# Binding the strand and loop surface of a HutD/Ves protein

The target was a HutD/Ves family protein from Novosphingobium, possibly one domain of it. The site spanned several strands and their neighbouring loops, mixing hydrophobic patches with charged side chains.

Target sequence: MSITVIRAADRPEVPWKNGGGTTREIAVFPPGAGMDDFLWRLSMAKVEEAGPFSIFPGTDRTLGLIEGQLALNGSDVNVTLDEVSAPLPFRADLPVDSVPIDGPALDLNAMVRRGHFTVSMTRLAAGDIVDCTQDCFVIALSGQRHHDIWLDKLDCLSGTFSAQLEGAAFFVKFTAAQ

Starting 65-residue minibinder: NEYDELTDEELEEIARKMNPDQREAFAYYLKYMAAKKGGPLTEAEVKEAFRKFVQLYFNGLEDPR

Folding the sequences together gives this model.
Amino acid sequence: MSITVIRAADRPEVPWKNGGGTTREIAVFPPGAGMDDFLWRLSMAKVEEAGPFSIFPGTDRTLGLIEGQLALNGSDVNVTLDEVSAPLPFRADLPVDSVPIDGPALDLNAMVRRGHFTVSMTRLAAGDIVDCTQDCFVIALSGQRHHDIWLDKLDCLSGTFSAQLEGAAFFVKFTAAQ
Amino acid sequence: NEYDELTDEELEEIARKMNPDQREAFAYYLKYMAAKKGGPLTEAEVKEAFRKFVQLYFNGLEDPR
């Protein structure tokens, strides 16, 4: 059993060049990969202004709302996500616009290189059991305890462990394609 | 404004170096632009669509949104 804590406060919040939001990377594979050679990437984004998603060729995205509301509009995507919506998978290489509604939105973003990895992202509640293995992440949606570790909202656990959740969380699992 | 900074020669070089995933993404972008127009794109419109596509791709390299 091993547990790694990834504190949101310890991750740099990187402003977008256009000023419309910020991104905080949680993890990337391979370690140290950049935006042109990752096989998967997990991040959070604060979206302050309407604008298009960047295009990531050969890449699939799964998006979950942490805070606020985000309208998504493209040829195959036309939905508004909120804090109770199921995470939405869609292609990251198709044009999609996003619009935060009634203030900024905060999302959890998982991207995978198609054919190399797949990802699942699930909203879980207090009482649910998680089994973390390689490439699994638990993102706390409220202050909560895991074993003897206090997590603030947005703090993340990874590693090899089993636990019963004491609060709401996202569970993210990246799986190598067969 | 940033897509005004790429010269035609720079865009041609990017086009020559595109891999299959990038070419497929651009093909979908062209279908999207043609659908928005309601008809086929002219050569000038394809070139401008490519400029916009390259901008969205470069944004992803620097601003992962």

All structures and outcomes here were computed rather than measured, and real binding may differ. Each mutant was made from, and compared with, the best design so far, called the baseline. All mutations were in the binder.

## Helix 3 and the tail

The first mutant combined L56->K and R65->I. L56 had packed against target P52 and I55, with a backbone hydrogen bond to I55. R65 had rested on target W16 and F53 and hydrogen-bonded to S54 and S98. With both mutations, predicted association deteriorated sharply, and they were dropped. No reliable bound arrangement emerged. A charge on a hydrophobic patch or the loss of arginine's polar reach could have been responsible.

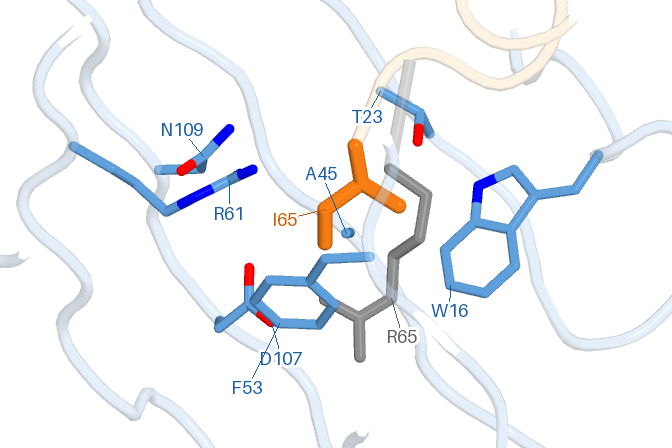
R65->I near target W16, F53, R61 and D107, with the old side chain gray, the new one orange and target residues blue. In every panel, a dashed line is a polar contact in that particular model; the text goes by what most predictions agree on, which may be fewer bonds.

L61->M replaced a leucine lying against target M35 and D36. The predicted effect on binding was neutral, so leucine stayed. Methionine kept D36 but lost M35, suggesting some latitude in this packing.

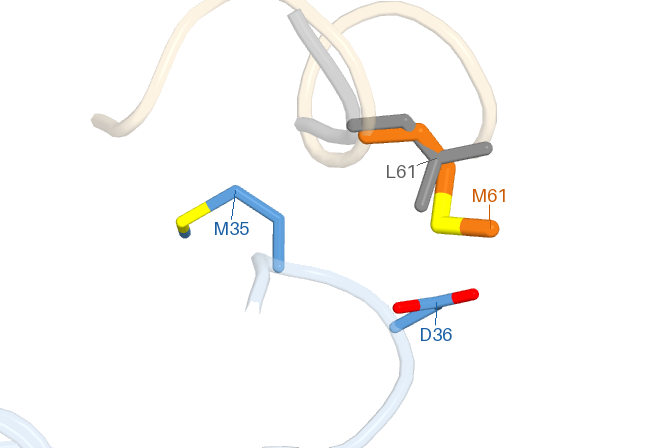
L61->M beside target M35 and D36.

L61->F changed the same leucine, together with Y29->R on helix 2, where tyrosine had covered target P95. The pair left a much weaker predicted binder, with no dependable placement, and was discarded. The rigid ring may have fitted poorly, or arginine may have been a poor partner for proline.

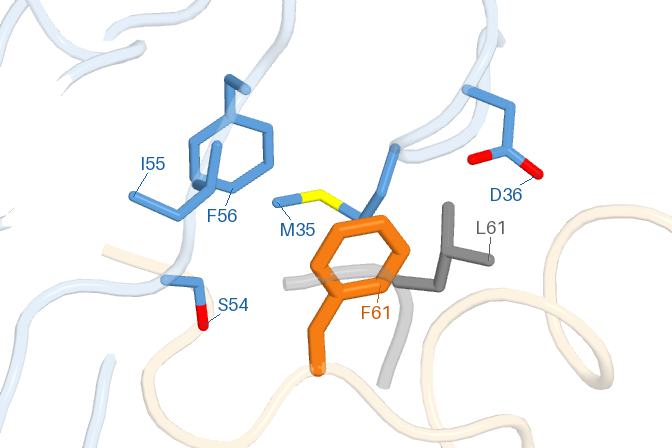
L61->F with target M35, D36, S54, I55 and F56.

## The N-terminus

E2->T altered a loop residue with no lasting target contact. Predicted association held, and the baseline was unchanged. Threonine also stayed out of the interface.

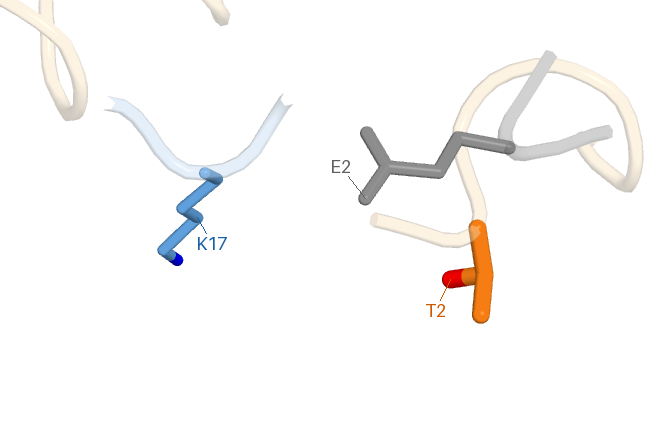
E2->T with target K17.

E2->Y put an aromatic ring in place of that same unengaged glutamate. The computed effect was neutral, and it was not adopted. Even this larger side chain found no steady partner.

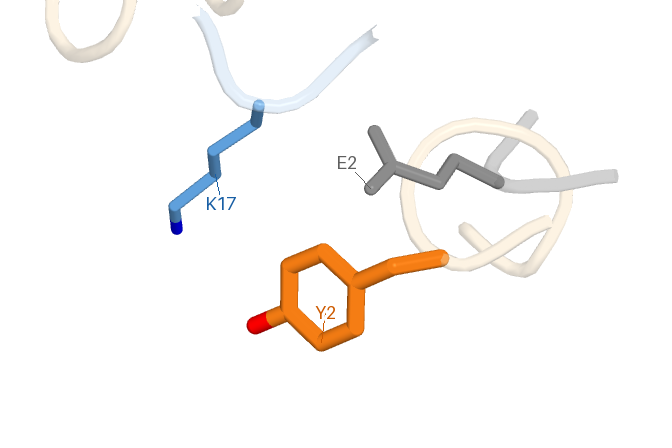
E2->Y with target K17.

## Helix 2 and its surroundings

Q22->Y replaced a glutamine packed against target P57. It left a weaker predicted binder and was rejected. The model could not place the mutant with confidence. Aromatic rings often suit proline, but there may have been too little room here, with binder D21, A25 and Y57 also gathered around P57.

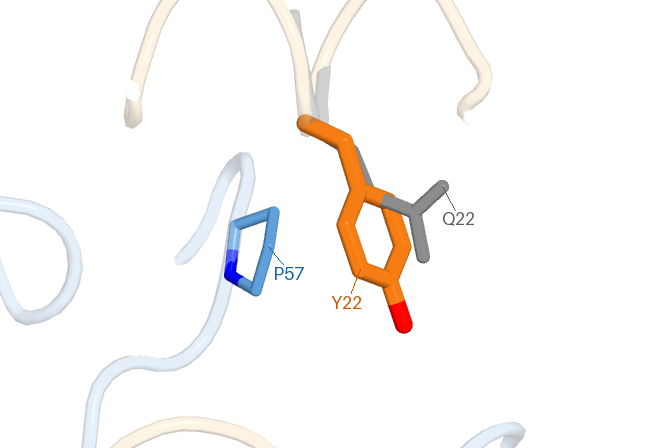
Q22->Y beside target P57.

D21->S shortened the neighbouring residue, which had touched target P57 and G58. Modelled association deteriorated greatly, so aspartate stayed. No convincing complex formed. Aspartate may have supplied a close fit to the loop or stabilised the early part of its own helix, but its contacts did not explain so large a loss.

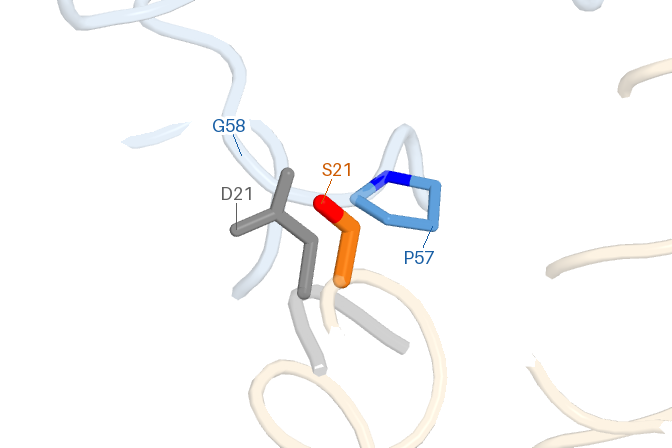
D21->S beside target P57 and G58.

Q22->M and A25->N together changed residues that both leaned on target P57. The predicted effect was strongly negative, and neither was kept. The binder's position became uncertain. Asparagine is bulkier, more polar and less helix-friendly than alanine, though losing Q22 could also have contributed, as the tyrosine mutant suggested.

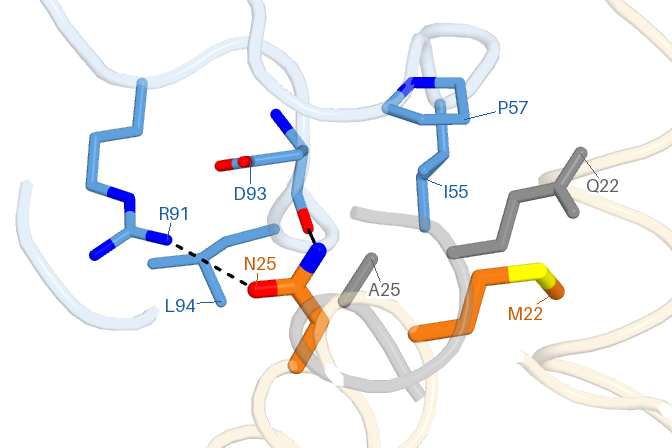
Q22->M and A25->N with target I55, P57, R91, D93 and L94.

E2->D came with N59->D on helix 3. E2 had no steady partner, and N59 only grazed target S54. The pair left an equally good predicted binder and was not carried forward. D2 remained unengaged and D59 still just brushed S54, so the added charge probably had little to act on.

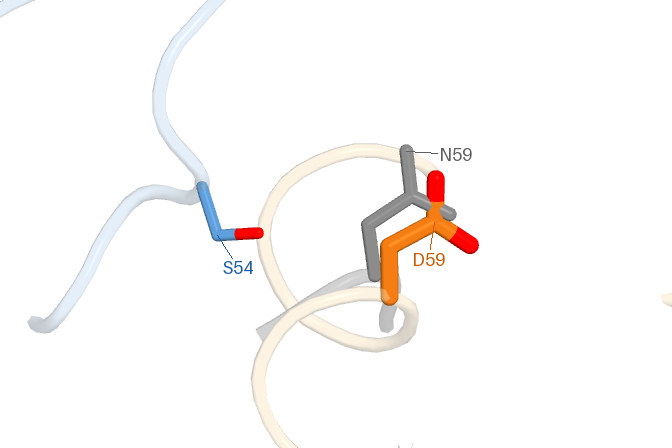
N59->D near target S54.

Y29->F removed the hydroxyl from a ring resting on target P95. Association was predicted to hold, and the baseline kept tyrosine. Phenylalanine made the same contact, implying that the hydroxyl was dispensable.

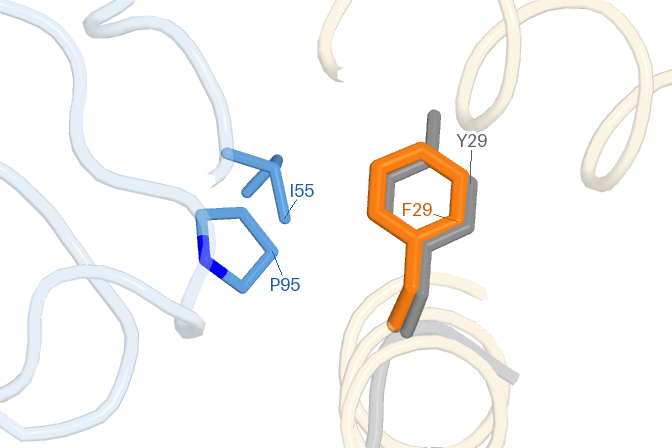
Y29->F with target I55 and P95.

Y32->L was paired with R65->I. Y32 had also packed on target P95, while R65 had engaged target W16, F53, S54 and S98. The computed effect was strongly negative, and the mutant was set aside. It had no trustworthy bound position. Both R65->I mutants had now fared badly, casting suspicion on isoleucine, but each carried another interface mutation.

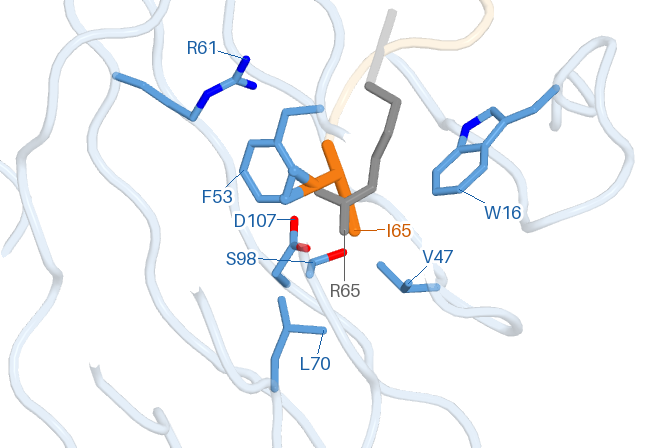
R65->I with target W16, V47, F53, R61, S98 and D107.

E2->D returned alongside D8->E on helix 1, neither original residue having held a target contact. The predicted binder was equally good, and the baseline stood. Both replacements kept their charge and stayed clear of the interface.

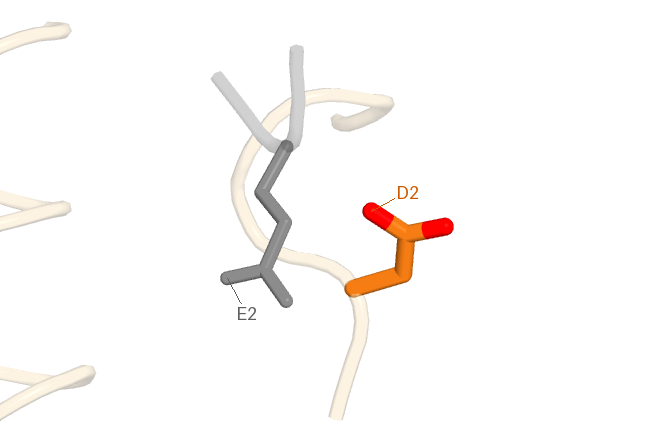
E2->D, with the old binder laid onto the new pose and no target residue close enough to draw.

Y32->I and L56->V changed the ring on target P95 and the leucine on target P52 and I55. Predicted association deteriorated severely, and both were dropped. No bound arrangement was credible. Both replacements were hydrophobic, but smaller and branched near the backbone, so lost reach or less stable helices could have been the cause. Their shares could not be separated.

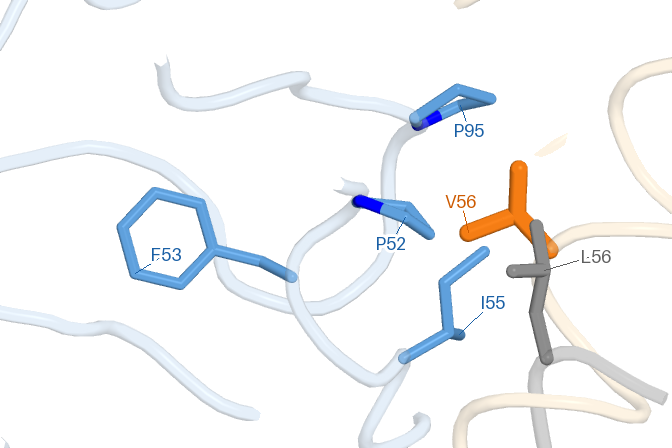
L56->V with target P52, F53, I55 and P95.

## The tail and the end of helix 3

P64->G replaced a tail proline that had packed against target T23, M35 and R41 and made a backbone hydrogen bond to T23. The predicted effect was strongly positive, and this mutant became the baseline. G64 gave up that packing and hydrogen-bonded through its backbone to target R41, while the backbone of binder D63 took over T23. Binder R65 gained target A45 and lost S98, and binder Y29 reached target I55. Glycine allows backbone angles that proline forbids, which probably let the tail settle into a better fit.

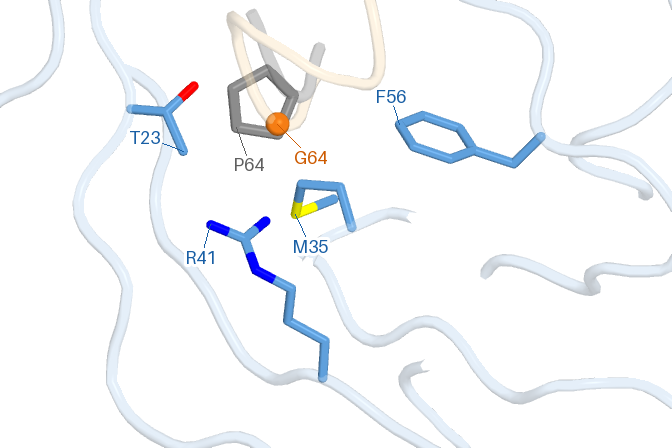
P64->G with target T23, M35, R41 and F56.

V54->L and R65->H were then made together. Binder V54 had no lasting target contact. R65 now lay on target W16, A45 and F53, made backbone hydrogen bonds to S54 and R61, and formed a salt bridge with D107, but its charge sat close to that of target R61. The pair left a stronger predicted binder, and both mutations joined the baseline.

H65 kept the packing and backbone bonds, added target N109 and hydrogen-bonded to D107. A compact, mostly uncharged ring plausibly suited these aromatic and polar neighbours while relieving repulsion from R61. L54 made no steady target contact, but it may have stabilised helix 3, so histidine could not take sole credit. Binder E24 also came near the like charge of target D93.

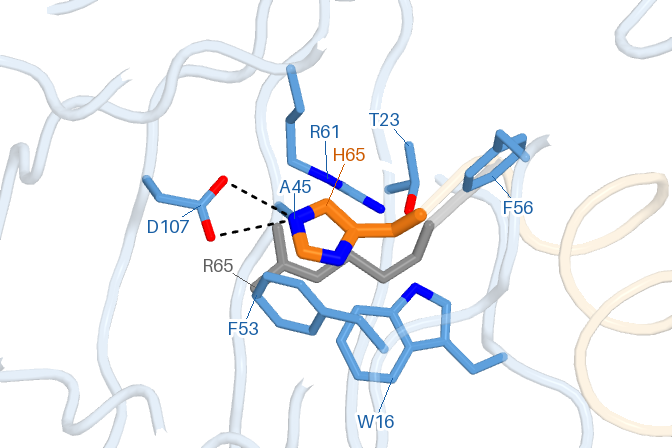
R65->H with target W16, T23, A45, F53, R61 and D107.

D63->S changed an aspartate that packed on target W16, hydrogen-bonded to the backbone of K17 and bound T23 through its own backbone. Modelled association held, and aspartate was retained. Serine kept W16 and T23 but lost the K17 bond, which therefore seemed expendable.

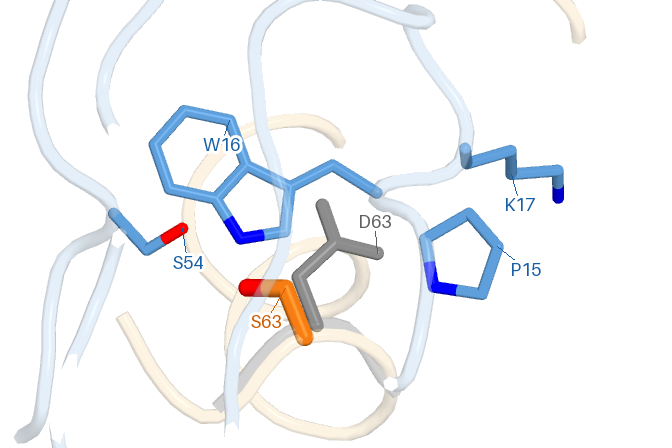
D63->S with target P15, W16, K17 and S54.

Y57->F took the hydroxyl off a helix 3 ring lying on target P57. The predicted effect was neutral, so tyrosine remained. Phenylalanine packed on the same proline, suggesting that the ring provided the useful contact.

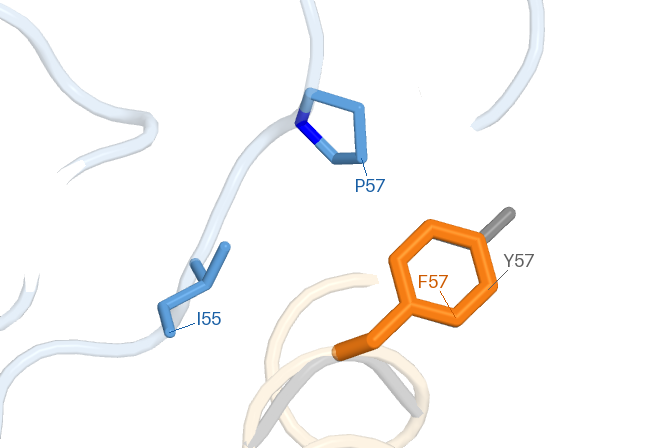
Y57->F with target I55 and P57.

## The interface as a whole

The best design carried V54->L, P64->G and R65->H. It was predicted to bind far better than the start, with a confidently modelled interface.

Final sequence: NEYDELTDEELEEIARKMNPDQREAFAYYLKYMAAKKGGPLTEAEVKEAFRKFLQLYFNGLEDGH

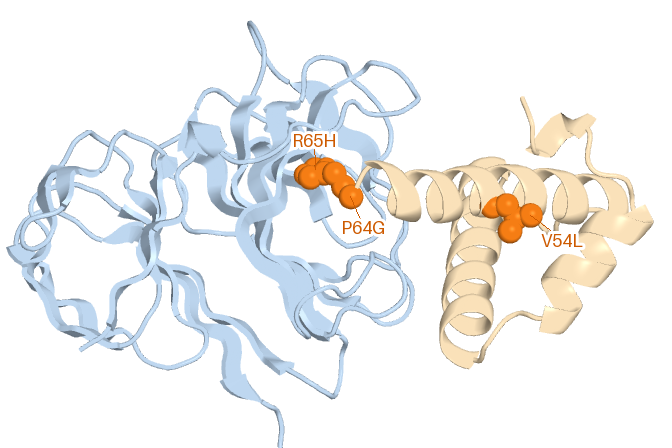
The final complex, with the target pale blue, the binder pale orange and side chains that differ from the start as orange spheres.

The predictions favoured a close fit around target P57 from binder D21, Q22, A25 and Y57. Serine at 21 and tyrosine at 22 were each unfavourable alone, and methionine at 22 with asparagine at 25 was also costly.

They also favoured hydrophobic cover for target P52, I55, L94 and P95, supplied by binder Y28, Y29, Y32, F53 and L56. Y28 also hydrogen-bonded to target R91, although neither it nor F53 was varied. Tyrosine and phenylalanine served equally at 29 and 57, as did leucine and methionine at 61. Arginine at 29, smaller aliphatic residues at 32, lysine or valine at 56, phenylalanine at 61 and isoleucine at 65 were all suspect, though tested only in pairs. The mutations at 2, 8 and 59 made little predicted difference.

In the tail, the predictions favoured glycine over proline at 64, with backbone hydrogen bonds to target T23, R41, S54 and R61. Position 63 accepted aspartate or serine, beside an untested salt bridge from binder E62 to target K17. At 65 they favoured histidine, accompanied by L54: a polar ring able to pack against target W16 and F53 and hydrogen-bond to D107 without pressing a positive charge against target R61.